# Fitting an antibody to a bacterial ABM domain

This site on a bacterial ABM domain-containing protein mixes acidic side chains, lysines, exposed backbone and a few hydrophobic groups. Its polar atoms already have partners in water, so a binder that covers them must offer something in exchange.

Target: MTTLFVRHEVSDYTSWRKIYDAFHQVQKANGVTAEAVYRATDNPNDITVTHEFATLEAAQAFSKLEELKAAMSKGGVLGTPTVWFANKT

Starting antibody Fv: VH: QVQLVQSGAEVKKPGSSVKVSCKASGYTFTVGQISWVRQAPGQGLEYLGIIGSRSGATNYNEKFKGRVTITADKSTSTAYMELSSLRSEDTAVYYCARRYYDKENFNKEKEVWGQGTMVTVSS VL: DVVMTQSPLSLPVTLGQPASISCRSSQSLVDEDGYGTLYWFQQRPGQSPRRLIYENSKRDSGVPDRFSGSGSGTDFTLKISRVEAEDVGVYYCMQSFSYPRTFGQGTKLEIK

Computed backbone of the complex, before any changes:
């Protein structure tokens, strides 16, 4: 079980969340088995997202999708996201 | 009592640059976002971009990408917008605006605007 | 970019009468699930814009209850139940669903 973590600030949580939620079909089609969205306690626009995958290879492939990059741009993500992978134990 | 105070009016020649400041007071500058909007004389509002005051991360309207730079200085609680390669159609009032949330209730969104800065581009 | 279209562009109103301003987006803002991204601003003569309504229908702090926002999808309305002299100015809708944020062209409200 591999988790992809993505952290970025967003300009507008409500608009970002709509685009994020609209992306659920692409998530499922690319092997996402569970997801969660976290808002920082001291900055509600500082967002961390988790996506779980069966394998690291699936997580890496998902993180490189052009559809994901396009969705982030239209969703008002600020700057470049911080991305990392971890194994769930 | 959140207040945004912008720098004074500017007269510029085509091809030059302008840098407009937006100083925040009455709240913690490091929590929130500053956006920039312009209004040409007798025209509507046009969005330029935004900066996260803590992270310094930005997102620009693609129409202005390559000409607009938005920065923030935490030590002076000031955001800046610089527009380069000025043209006569860049003549406008430039506004900064801040959106922030109540720390105890994220659903209570607030917004405040600066007084505007007139930038005139003429030869 | 999402295009926001307002109507009317000029709105003369008799003092004390209702006013209604329409805003239409070129694509759905996908807000039938209750997550609004449509905003209304007022700009009085010689002043900076002031936010009136956020997230389709929520009134900002200090906005009189005679102002109300409604609508979803592609069609949105700002209503003023009884126009007062201080309501003179230009009204803008704005979408923040798809970046960049975009504004309508504005509706000038005047007392006739």

All structures here are computed, and every binding effect drawn from them is a prediction rather than a measurement. HC and LC mark the antibody's heavy and light chains; residues without a chain label belong to the target. Numbering runs sequentially along each chain.

## The light-chain loops and the target helices

Problem: What follows from LC Asp33 to Thr in CDR-L1, with LC Tyr99 to Thr in CDR-L3?

Solution: Predicted binding is weaker, and the starting design stays. The candidate removes a negative charge near Asp21, but also a ring lying against Ser11, Lys74 and Gly76. Lost packing may outweigh the relief, though no reliable pose supports this.

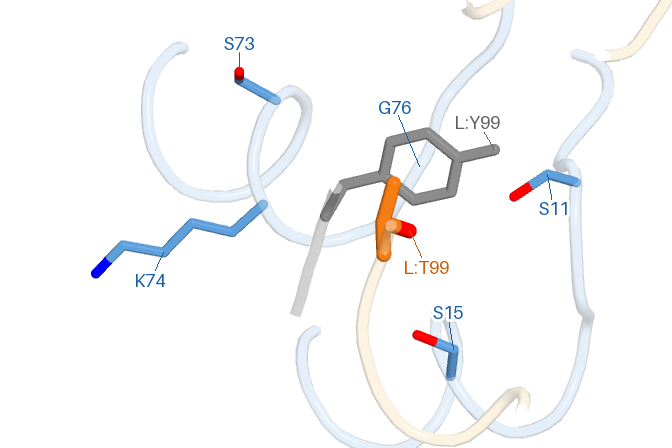
LC Tyr99 to Thr near Ser11, Lys74 and Gly76, with the old side chain gray, the new one orange and target residues blue. In every panel, a dashed line is a polar contact in that particular model; the text goes by what most predictions agree on, which may be fewer bonds.

Problem: How does CDR-L3 take LC Phe97 to Lys and LC Tyr99 to Glu?

Solution: Predicted affinity is lower, so neither is kept. The pose is uncertain, but charges replace two packing rings, and the new lysine could repel Lys18, where the phenylalanine rested.

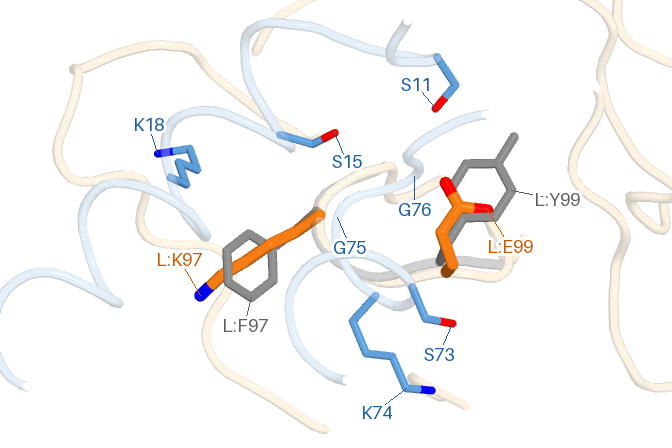
LC Phe97 to Lys and LC Tyr99 to Glu, overlaid on the earlier pose near Lys18 and Lys74.

Problem: What about LC Ser98 to Trp and LC Tyr99 to Phe in the same loop?

Solution: Predicted binding is stronger, making this the best design so far. Tryptophan packs against Lys74, which serine only grazed, while phenylalanine keeps Ser11 but gives up Lys74 and Gly76. A broad ring suits lysine's hydrocarbon stem, although either replacement could be responsible.

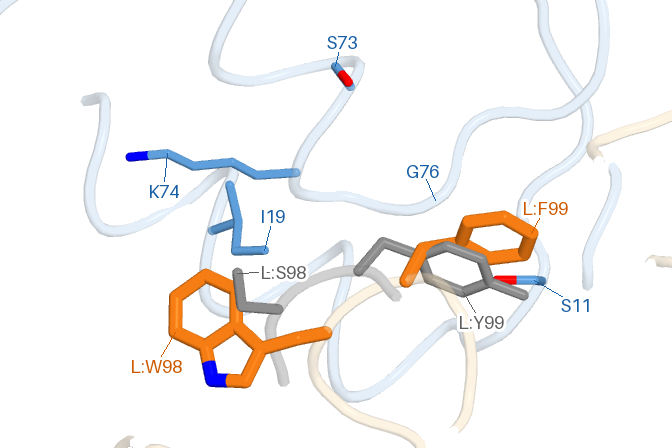
LC Ser98 to Trp and LC Tyr99 to Phe near Ser11, Ile19 and Lys74.

## The heavy-chain loops and CDR-L1

Problem: How does HC Phe106 to His in CDR-H3 fare with LC Tyr35 to Thr in CDR-L1?

Solution: The pair brings a predicted gain and is carried forward. Threonine keeps the backbone hydrogen bond to Lys18 and adds one through its hydroxyl. That may offset histidine's loss of the packing against Thr41 and Pro44.

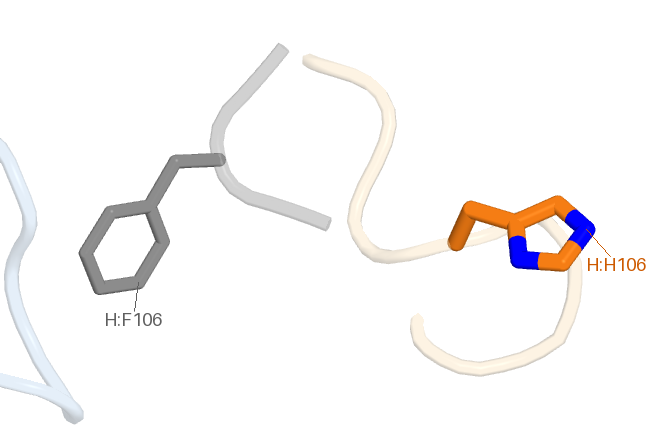
HC Phe106 to His, with the old binder overlaid on the new pose and no target residue near enough to draw.

Problem: What happens with HC Ser53 to Leu in CDR-H2 and the reversal LC Thr35 to Tyr?

Solution: Predicted binding is improved, and this becomes the best design so far. The extra bond to Lys18 disappears, and leucine only brushes Glu9. Nearby, HC Arg54 gains packing against Asn43, and HC Gln33 trades its bonds to Glu9 and Val10 for the Ser11 backbone, so the benefit may be indirect.

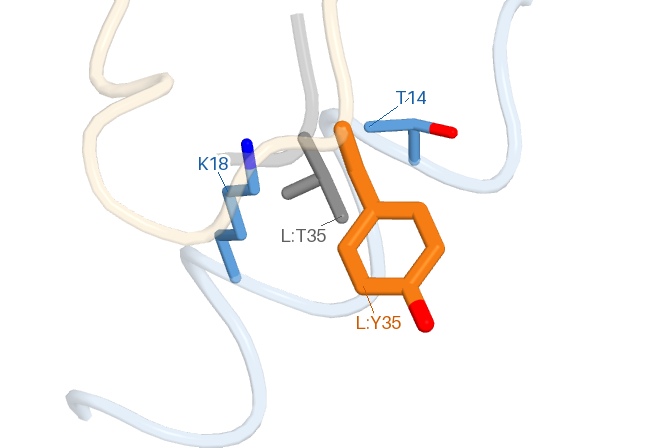
LC Thr35 to Tyr near Thr14 and Lys18.

Problem: What comes of HC Gln33 to His in CDR-H1 and LC Gly36 to Leu in CDR-L1?

Solution: A large predicted loss rules the pair out. Histidine keeps the Ser11 backbone bond and adds packing, but leucine finds no steady partner where glycine skimmed Thr14. LC Val30 loses its backbone bond to Lys18, perhaps because replacing glycine reshapes the loop.

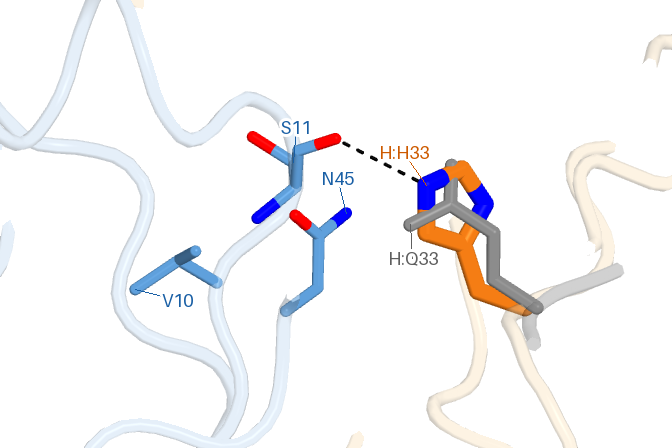
HC Gln33 to His near Val10, Ser11 and Asn45.

Problem: How do HC Asn59 to Pro in CDR-H2 and LC Tyr35 to Ile perform?

Solution: Predicted binding is much weaker, and both are dropped. Asparagine lightly touched Val77 and Leu78, and tyrosine's backbone bonded to Lys18. Proline might distort the neighboring backbone, but the candidate has no dependable pose to inspect.

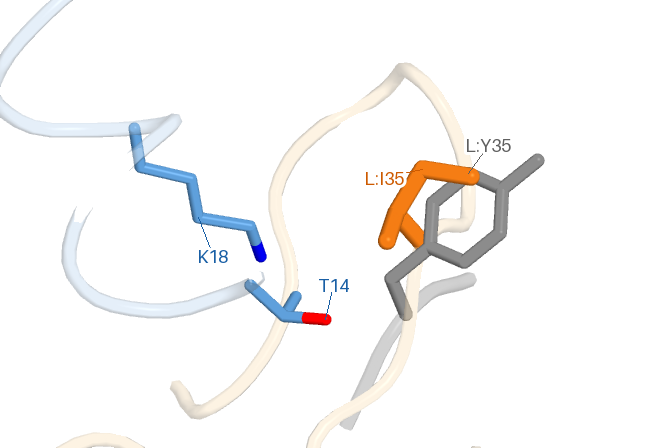
LC Tyr35 to Ile near Thr14 and Lys18.

## Around Glu9, Asp12 and Asn43

Problem: What is the effect of HC Gly32 to Ser in CDR-H1 with LC Arg101 to Ser in CDR-L3?

Solution: Predicted affinity falls far below that of the best design so far. Arginine bonded to the Ser11 backbone and formed a salt bridge with Asp12; neither serine makes steady contact. HC Arg99 also loses its Asp12 bridge, plausibly leaving that charge poorly compensated.

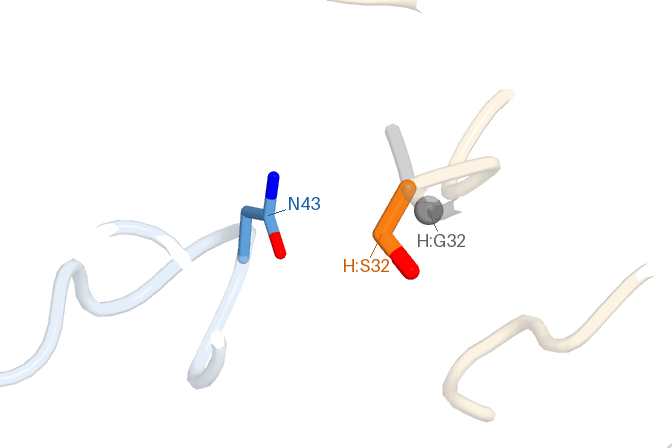
HC Gly32 to Ser near Asn43.

Problem: What if LC Arg101 to Ser comes instead with HC Gly52 to Ala in CDR-H2?

Solution: Predicted binding is sharply reduced, and nothing is kept. Alanine packs against Glu9, but HC Ser55 loses its backbone bond to that residue, and the arginine's contacts vanish again.

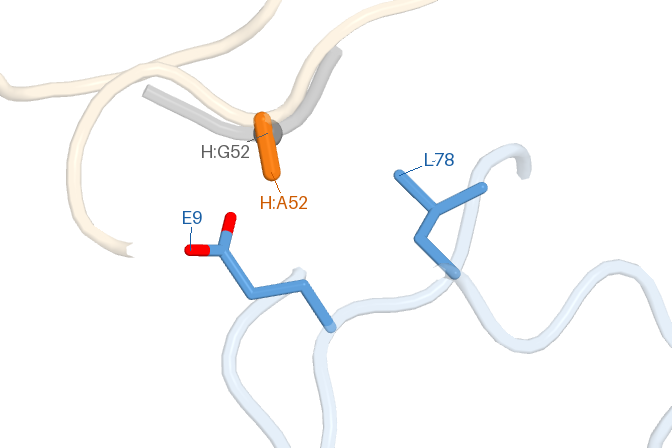
HC Gly52 to Ala near Glu9 and Leu78.

Problem: How does the site receive HC Val31 to Leu in CDR-H1 and HC Tyr101 to Leu in CDR-H3?

Solution: The predicted loss is large, so both are discarded. Packing at HC position 31 shifts from Asn43 to Asp42. HC Leu101 still meets Pro44 but has no polar group to replace tyrosine's bond to Asn45. The HC Arg99 bridge to Asp12 also goes.

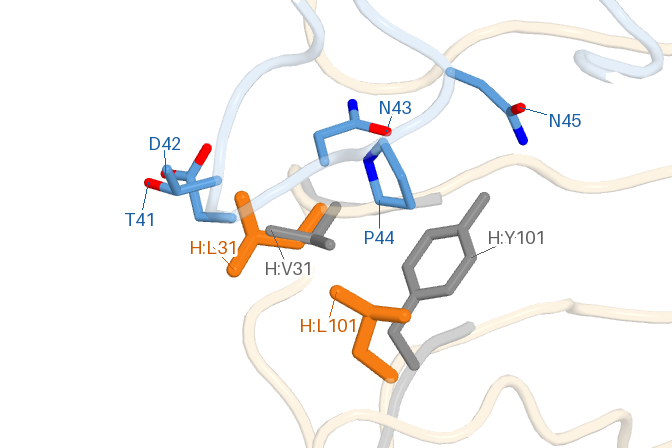
HC Val31 to Leu and HC Tyr101 to Leu beside the loop from Thr41 to Asn45.

Problem: What results from HC Val31 to His with LC Arg101 to Lys?

Solution: Predicted affinity is much lower, and neither stays. Histidine gives up valine's packing against Asn43. Lysine keeps the positive charge, yet both bridges to Asp12 are lost, suggesting that arginine's reach and branched hydrogen-bonding group matter.

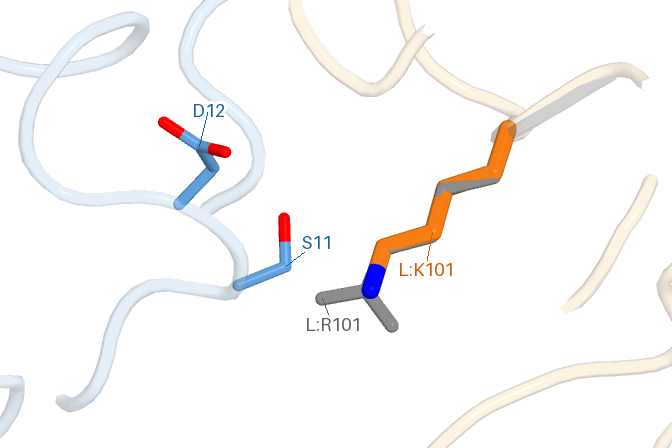
LC Arg101 to Lys near Ser11 and Asp12.

Problem: Where do HC Gly52 to Asn and, in CDR-L3, LC Ser96 to Ala lead?

Solution: Predicted binding is far weaker, and the candidate is set aside. Alanine lacks the hydroxyl that bonded to Asp12, and asparagine may crowd Glu9 and Leu78. Without a trustworthy pose, both explanations are tentative.

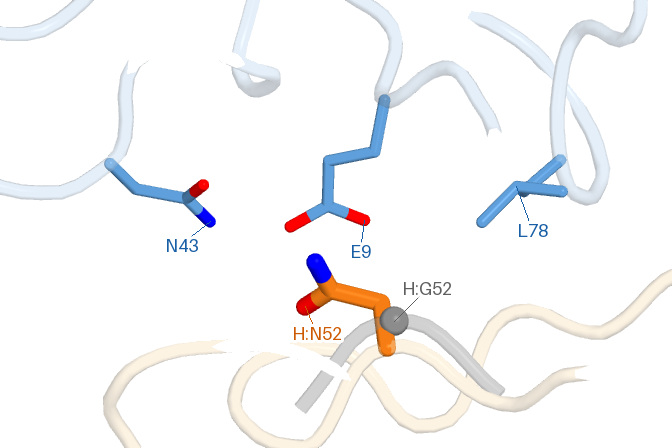
HC Gly52 to Asn near Glu9, Asn43 and Leu78.

Problem: What about HC Gly52 to Asp with LC Arg101 to His?

Solution: This pair is dropped after a large predicted loss. Aspartate bonds to Asn43 but presses a negative charge against Glu9. Histidine bonds to Ser11 without replacing the salt bridge to Asp12.

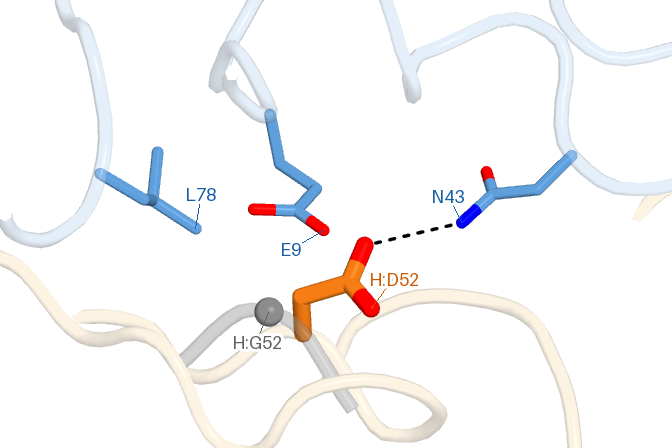
HC Gly52 to Asp near Glu9, Asn43 and Leu78.

## CDR-H2 and CDR-L3

Problem: What do the reversals HC Leu53 to Ser and LC Phe99 to Tyr do?

Solution: They greatly reduce predicted binding, so leucine and phenylalanine stay. Tyrosine gains contacts with Ser11 and Gly76, while HC Gln33 loses Ser11, HC Arg54 loses Asn43, and HC Ser55 loses its backbone bond to Glu9. These mixed changes do not readily explain so large an effect.

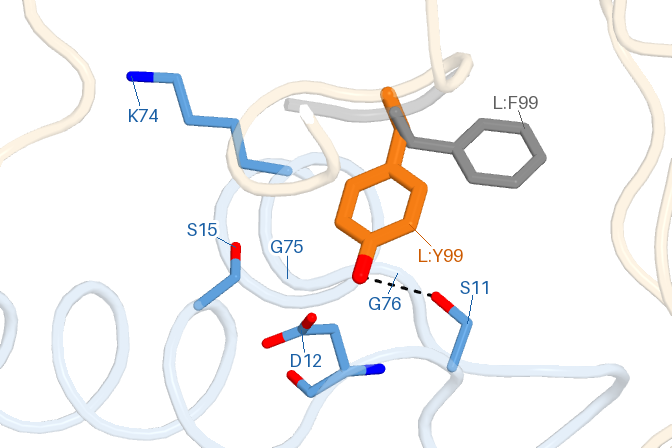
LC Phe99 to Tyr near Ser11, Lys74 and Gly76.

Problem: How does CDR-H2 respond to HC Ile51 to Tyr and HC Asn59 to Phe?

Solution: Predicted affinity is far lower, and neither is retained. Phenylalanine settles against Gly76 and Leu78, but tyrosine has no steady contact. HC Ile50 loses Ser11 and LC Phe97 loses Ile19, suggesting that added bulk disturbs the wider fit.

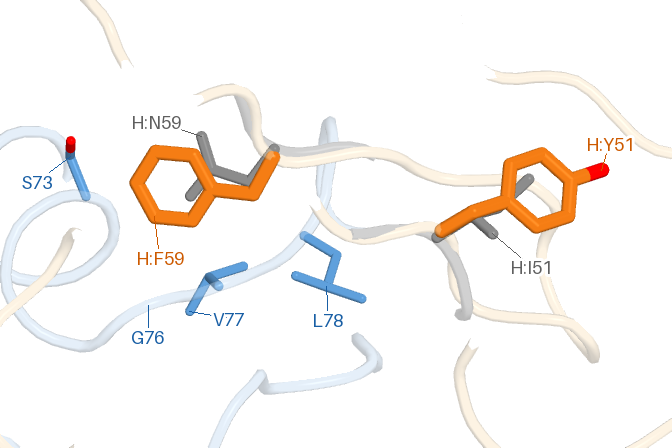
HC Ile51 to Tyr and HC Asn59 to Phe near Gly76, Val77 and Leu78.

Problem: What follows from HC Ile51 to Val and LC Phe97 to Val?

Solution: Predicted binding is weaker, and the best design so far stands. HC position 51 still just grazes Leu78. LC Val97 loses the ring's packing against Ser15, Lys18 and Ile19, and two CDR-L1 bonds to Lys18 disappear. Valine may be too small to cover this helix.

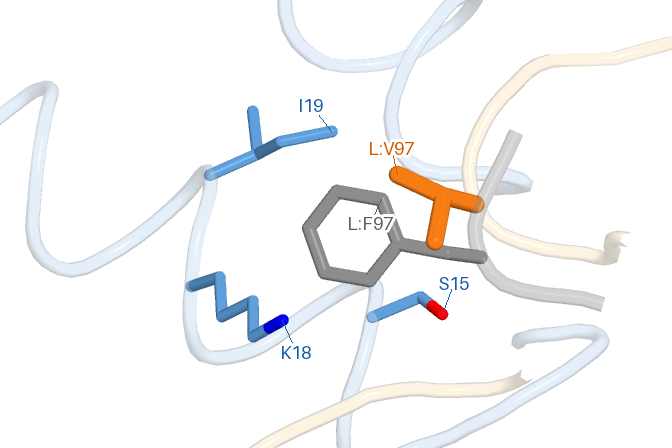
LC Phe97 to Val near Ser15, Lys18 and Ile19.

## The whole interface

The best design overall carries HC Ser53 to Leu, HC Phe106 to His, LC Ser98 to Trp and LC Tyr99 to Phe. Its predicted binding is much stronger than the starting design's, with moderate confidence in the modeled interface.

Final design: VH: QVQLVQSGAEVKKPGSSVKVSCKASGYTFTVGQISWVRQAPGQGLEYLGIIGLRSGATNYNEKFKGRVTITADKSTSTAYMELSSLRSEDTAVYYCARRYYDKENHNKEKEVWGQGTMVTVSS VL: DVVMTQSPLSLPVTLGQPASISCRSSQSLVDEDGYGTLYWFQQRPGQSPRRLIYENSKRDSGVPDRFSGSGSGTDFTLKISRVEAEDVGVYYCMQSFWFPRTFGQGTKLEIK

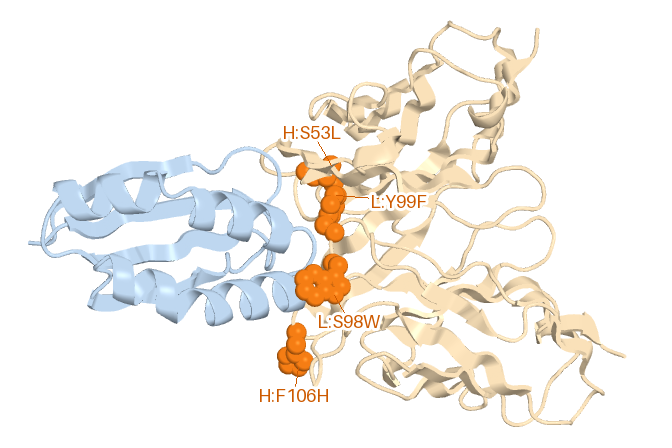
The final complex, with the target pale blue, the binder pale orange and side chains that differ from the start as orange spheres.

Because replacements came in pairs, preferences at single positions are inferences. The predictions favor arginines at HC 99 and LC 101 and a hydroxyl at LC 96 around Asp12. They also favor keeping HC Arg54 opposite Asp42 and Asp46, HC Ser55 beside Glu9, and LC Asp33 against Lys18.

Aromatic side chains supply much of the packing: LC Phe97 along the helix, LC Trp98 against Lys74, and HC Tyr101 against Pro44 while bonding to Asn45. HC Leu53 and LC Phe99 are favored together despite little direct contact.

The predictions disfavor replacing the glycines at HC 32, HC 52 and LC 36, putting proline or added bulk at HC 59, placing an acid beside Glu9, and stripping Asp12 of its partners.